# Mutations in a minibinder against Cmr5

The target was the CRISPR type III-B/RAMP module-associated protein Cmr5 from an unclassified Thermococcus.

Target sequence: MSTEQERAKFAYDKVSGIKGKGFEDDYKSYVKRAPAMILTNGLIQTLAYYKSKSKGADAYEELFNQINEWLKSMGYFKEDCNENRVNNVLEWLIKCANDIEIYMATLETLSLLNWLKRFADAMIGKKGEKS

Starting 70-residue binder: DDEDDEEIREFIRRMLPVLRPMRPELEDELDRLERAAGRSGGADAEEIRREIEKIRFLLSRIESYIEENQ

The two are predicted to dock like this:
């Protein structure tokens, strides 16, 4: 299975699990804005923003966790790095990642978000716009 | 939506010229580390091997990215 197919499968499964949850509309809105935020402010600032805005069990936490899970599954980080302990991707980016790792993680996240956006548009609460 | 897809693809294409020179730089660093690992033992060798693993992972990701977007 190609990496694009793996991204698509992961994104499909994640968005399928969000349908019907109370935060599904917020998730759709946030995931559609995420690429622009990353391109403008960078991956670290974007992830920090999600952490700061989340009140638990909401769309910000869900989007953060999806990015975190994907990057971890791809092998970008482990709980131990450079004698540091990290609990999530944001801590890894801050404490351990070098410039090349940040660039590649950013490109990977943007590639994933493209699929998450598409499935969120297709599966979550259709807008009142005509097809 | 179609406009958003094009923006992301355009950004990715702009990054290809940045990624291509990273390959030989990382390959050179990998060669240095492999020679250093051969001269080292114990904990020093283990730390060098962890860095080698990181660089091989990054090379794999860069190669895949270039192939996907050529």
């Amino acid at each position: 299975m190609s990496t694009e197919q793996e991204r698509a499968k992961f994104a499909y499964d994640k968005v399928s699990g969000i349908k019907g949850k109370g935060f599904e509309d917020d998730y759709k809105s946030y995931v559609k804005r995420a690429p622009a935020m990353i391109l403008t402010n960078g991956l670290i600032q974007t992830l920090a923003y999600y952490k700061s805005k989340s009140k638990g069990a909401d769309a910000y936490e869900e989007l953060f966790n999806q990015i975190n899970e994907w990057l971890k599954s791809m092998g970008y980080f482990k709980e131990d790095c450079n004698e540091n302990r990290v609990n999530n991707v944001l801590e890894w980016l801050i404490k351990c990642a070098n410039d090349i790792e940040i660039y590649m993680a950013t490109l990977e996240t943007l590639s994933l978000l493209n699929w998450l956006k598409r499935f969120a548009d297709a599966m979550i609460g259709k807008k009142g716009e005509k097809s | 939506d179609d406009e958003d897809d094009e923006e992301i693809r355009e950004f990715i294409r702009r990054m290809l010229p940045v990624l291509r020179p990273m390959r030989p730089e990382l390959e050179d660093e990998l060669d240095r580390l492999e020679r250093a690992a051969g001269r080292s033992g114990g904990a020093d060798a283990e730390e060098i091997r962890r860095e080698i693993e990181k660089i091989r992972f990054l090379l794999s990701r860069i190669e895949s990215y270039i192939e996907e977007n050529q």

All structures and binding effects were predicted from computer-generated interfaces, and none was measured.

## 1. F57->L

For F57->L, predicted binding fell sharply. In the binder's second helix, F57 had rested against target M74, G75 and Y76. The mutant could not be placed reliably on the target, suggesting that leucine was a poor substitute for the broad aromatic ring.

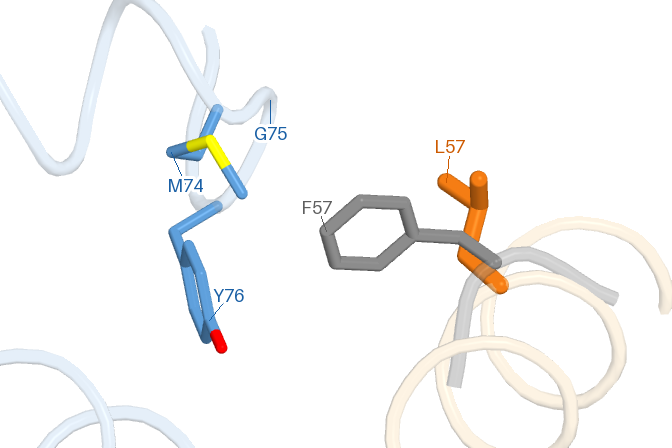
F57->L beside target M74, G75 and Y76, with the old side chain gray, the new one orange and target residues blue. Dashes in these pictures mark polar contacts in a single prediction; a bond that most other predictions lack is treated as absent in the text.

## 2. L19->Y

With L19->Y, the modelled complex seemed more loosely bound. This first-helix position kept its contact with target L107 and added Y103, but binder F11 lost touch with L107. The larger side chain may have disturbed neighboring packing.

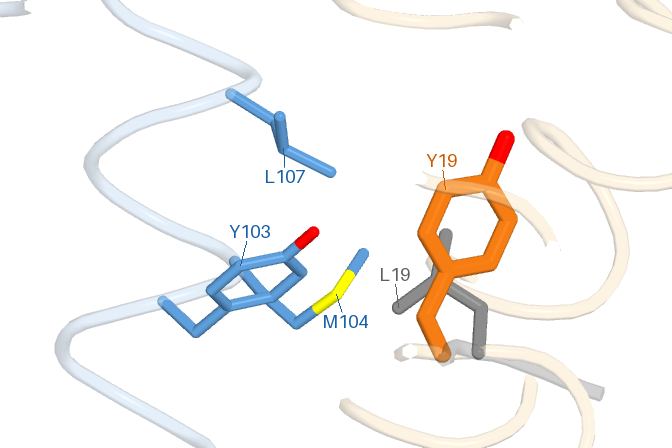
L19->Y with target Y103, M104 and L107.

## 3. Y65->F

For Y65->F, predicted binding improved, and this mutant became the baseline. Removing the hydroxyl from this second-helix residue eliminated hydrogen bonds to target S111 and the L107 backbone. The ring left M104 but stayed against L107, while binder L19 gained contact with target Y103. A nonpolar ring perhaps suited this hydrophobic surface better.

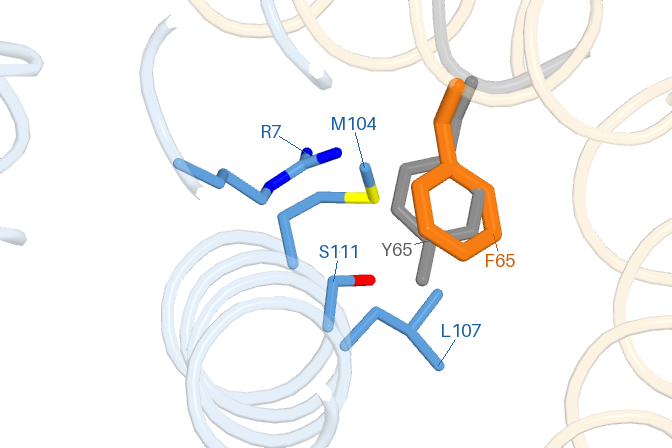
Y65->F with target R7, M104, L107 and S111.

## 4. D5->V

The prediction for D5->V was essentially flat, and the baseline was kept. Early in the first helix, D5 had only grazed target N114, K117 and R118. Valine lay against N114 and R118, apparently gaining little from these polar partners.

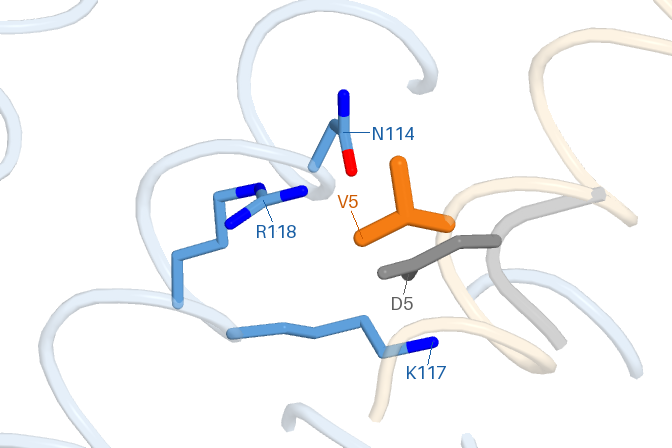
D5->V with target N114, K117 and R118.

## 5. D5->E + L58->F

With D5->E + L58->F, the modelled complex seemed far more loosely bound. The longer E5 formed a salt bridge with target R118. In the second helix, L58 had nestled against target I100, E101 and M104, and phenylalanine exchanged I100 for Y76. That shift may have been costly, although the two mutations' effects could not be separated.

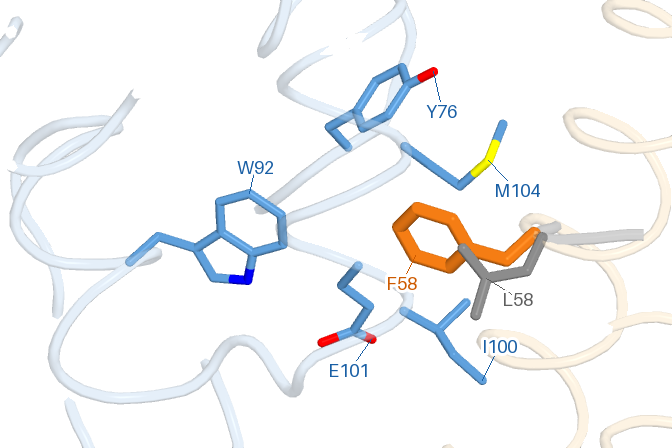
L58->F with target Y76, W92, I100, E101 and M104.

## 6. D4->K + F57->V

For D4->K + F57->V, predicted binding deteriorated severely, and no dependable bound arrangement emerged. Lysine put a positive charge where D4 had brushed target K117, and valine removed the ring lying on target M74, G75 and Y76. Either could have contributed, though losing that ring alone had been enough in mutant 1.

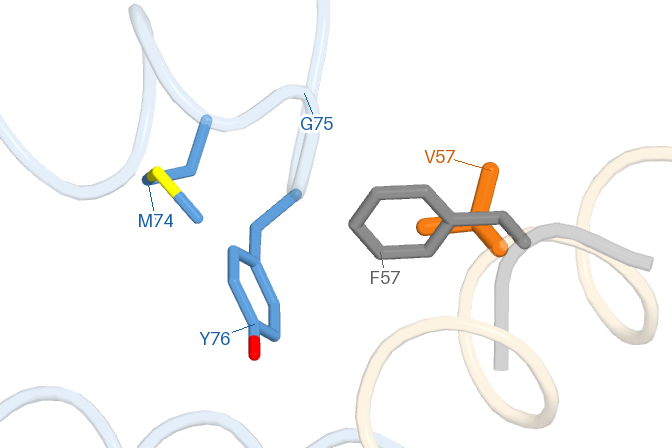
F57->V, laid onto the earlier design's pose, with target M74, G75 and Y76.

## 7. I8->L

The prediction for I8->L was little changed, so the mutation was not retained. In the first helix, I8 had touched target P35, and leucine also reached L110 and N114. Wider contact from a similarly hydrophobic side chain brought no evident benefit.

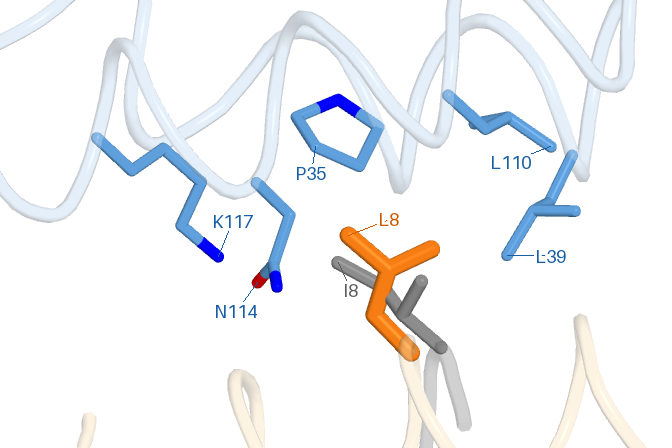
I8->L with target P35, L39, L110, N114 and K117.

## 8. I12->T + L58->F

With I12->T + L58->F, the modelled complex seemed less tightly bound. In the first helix, T12 gave up isoleucine's marginal contact with target S111. F58 again left target I100, this time reaching Y76 and W92. Binder M15 also lost target L107 and binder L19 lost Y103, suggesting poorer seating of the first helix, although binder R9 no longer sat near the like-charged target R118.

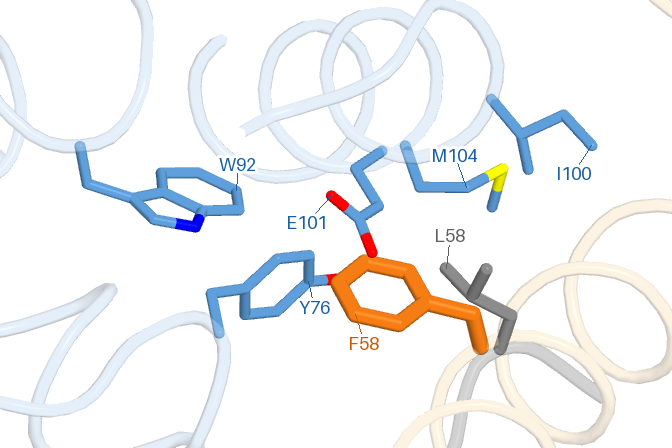
L58->F with target Y76, W92, I100, E101 and M104.

## 9. L58->Y

For L58->Y, predicted binding weakened. Like phenylalanine, tyrosine kept target E101 and M104 but traded I100 for Y76. Because this mutation stood alone, it supported the inference that leucine fitted here better than an aromatic ring.

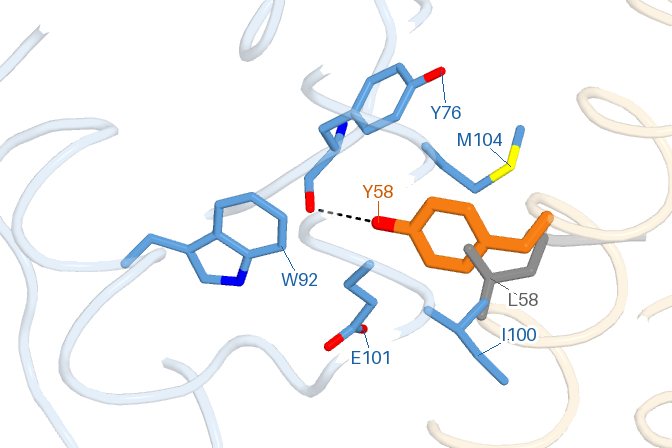
L58->Y with target Y76, W92, I100, E101 and M104.

## 10. S64->A

The prediction for S64->A was about level, and serine was kept. This second-helix residue had only skimmed target T3, and alanine made no persistent contact, consistent with a peripheral position.

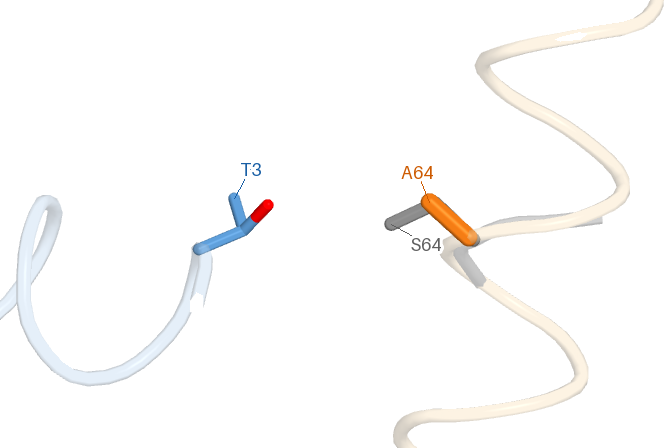
S64->A with target T3.

## 11. I8->T

With I8->T, the modelled complex seemed more tightly bound, and the mutation joined Y65->F in the baseline. Position 8 shifted from target P35 to L110, while binder F65 regained target M104. The smaller side chain may have let the helices settle differently, but reaching L110 was not a sufficient explanation, since leucine had done so too.

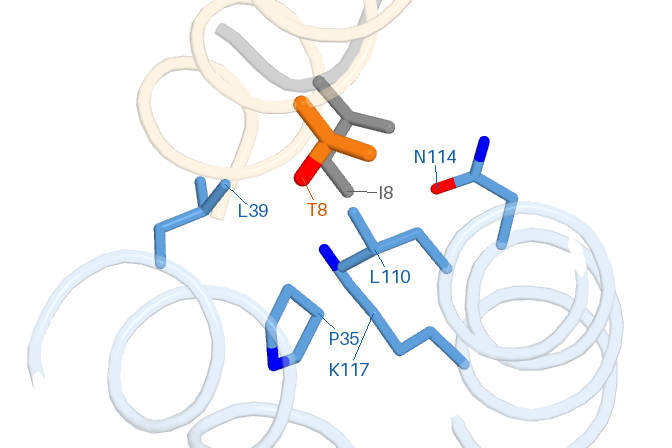
I8->T with target P35, L39, L110, N114 and K117.

## 12. F11->Y + L19->E

For F11->Y + L19->E, predicted binding deteriorated. In the first helix, Y11 preserved phenylalanine's contacts with target L39, L107 and L110. Position 19 moved from target M104 and L107 to Y103, which also formed a hydrogen bond with the binder's M15 backbone. Placing a hydroxyl or a charge against this largely nonpolar surface may have been unfavorable, but neither was tested alone.

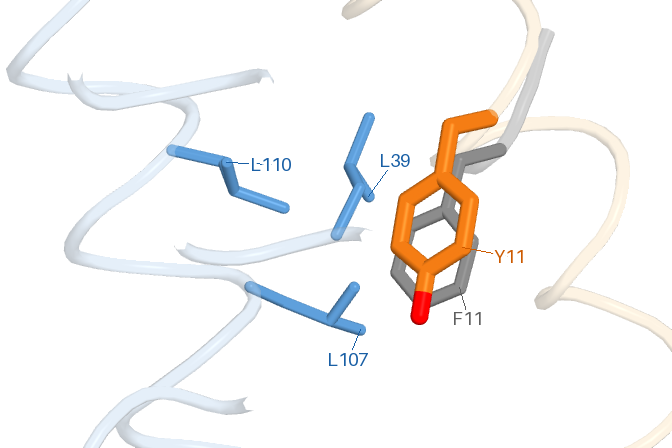
F11->Y with target L39, L107 and L110.

## 13. R61->M

The prediction for R61->M was a steep drop in binding, with no trustworthy placement on the target. In the second helix, R61 had lain against target M74 and formed a salt bridge with E108, despite sitting near the positive R7. Methionine apparently could not replace arginine's combination of reach and polarity.

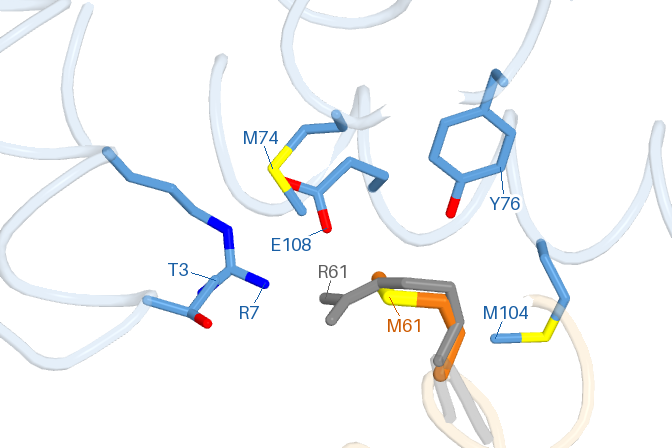
R61->M with target T3, R7, M74, Y76, M104 and E108.

## 14. L26->K + F57->Y

With L26->K + F57->Y, the modelled complex seemed much more loosely bound, and its geometry was uncertain. Lysine introduced a charge where first-helix L26 had met the nonpolar target I100. Tyrosine added a hydroxyl to the ring facing target M74, G75 and Y76. Either could have disrupted packing.

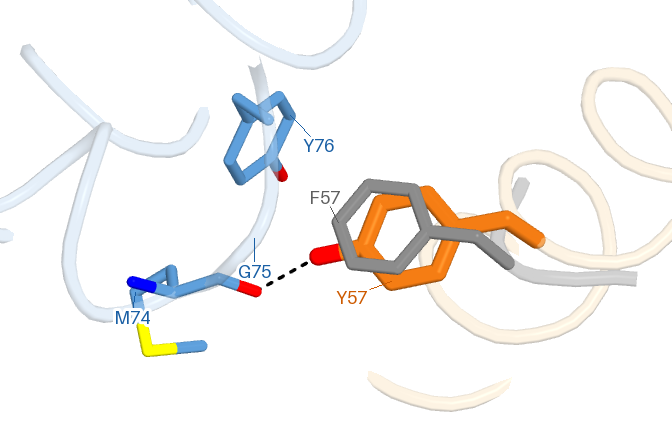
F57->Y with target M74, G75 and Y76.

## 15. R9->A + L26->V

For R9->A + L26->V, predicted binding worsened greatly. Alanine removed a first-helix positive charge near target R118 and made no stable contact, while the shorter V26 scarcely reached target I100. Since relieving repulsion should help, the weakened I100 contact was a plausible cause, though not an isolated one.

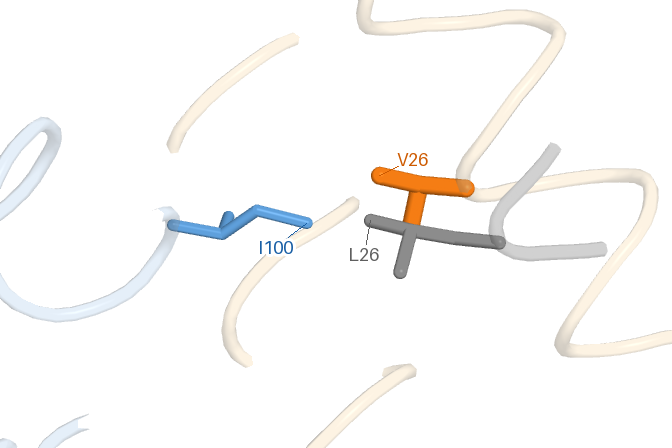
L26->V with target I100.

## 16. M15->Q + L19->V

The prediction for M15->Q + L19->V was a large rise in binding, and both were carried forward. First-helix M15 had lain against target Y103 and L107; glutamine kept L107 and hydrogen-bonded to Y103. V19 left target M104 and L107 for Y103. A polar partner and a compact nonpolar neighbor may together have suited this tyrosine, but neither could be credited alone.

Elsewhere, binder T8 gained target P35, and binder F65 lost M104. Binder R61 gained target Y76 while losing both its proximity to R7 and its E108 salt bridge, so that bridge appeared dispensable.

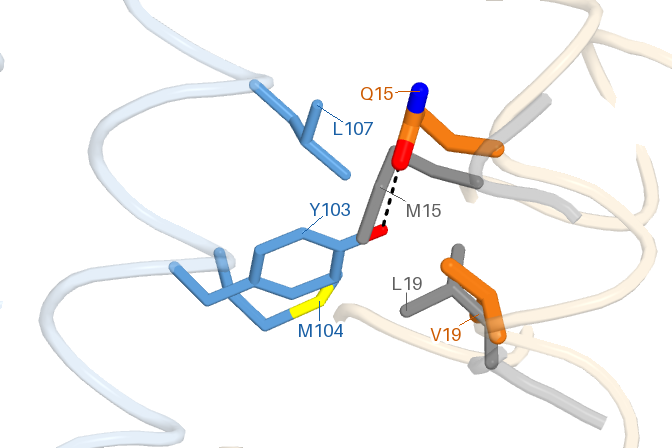
M15->Q + L19->V with target Y103, M104 and L107.

## The resulting design and the target's preferences

The best design carried I8->T + M15->Q + L19->V + Y65->F. Its interface was confidently modelled, and its predicted binding far exceeded that of the starting binder.

Final sequence: DDEDDEETREFIRRQLPVVRPMRPELEDELDRLERAAGRSGGADAEEIRREIEKIRFLLSRIESFIEENQ

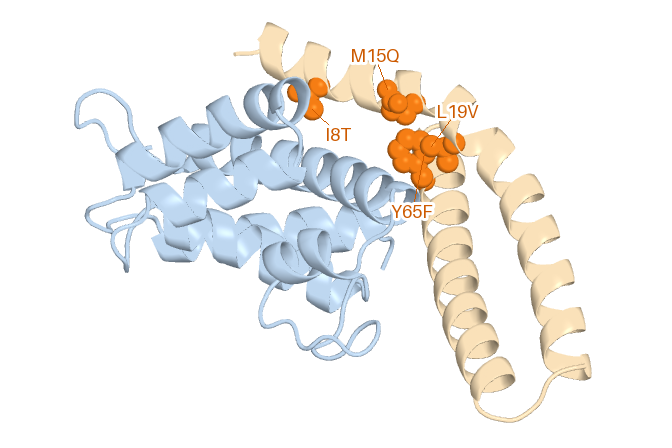
The whole final complex, with the target pale blue, the binder pale orange and side chains that differ from the start as orange spheres.

The predictions favored a largely hydrophobic interface carried by both binder helices. On the second, they favored phenylalanine at 57 against target M74, G75 and Y76, leucine at 58 against I100, E101 and M104, arginine at 61 beside M74 and Y76, and phenylalanine at 65 against L107.

On the first helix, they favored a small threonine at 8 near target P35 and L110, and hydrogen-bonding glutamine at 15 paired with compact valine at 19 around Y103. Binder F11, against target L39 and L110, and binder L26 were best left in place, although both were changed only in double mutants and L26 no longer packed against I100 in the final model.

The predictions disfavored smaller aliphatic residues at 57, aromatic rings at 58, methionine at 61 and tyrosine at 19 or 65. Single mutations at the peripheral positions 5 and 64 made little difference, and extra contacts or hydrogen bonds did not by themselves ensure stronger predicted binding.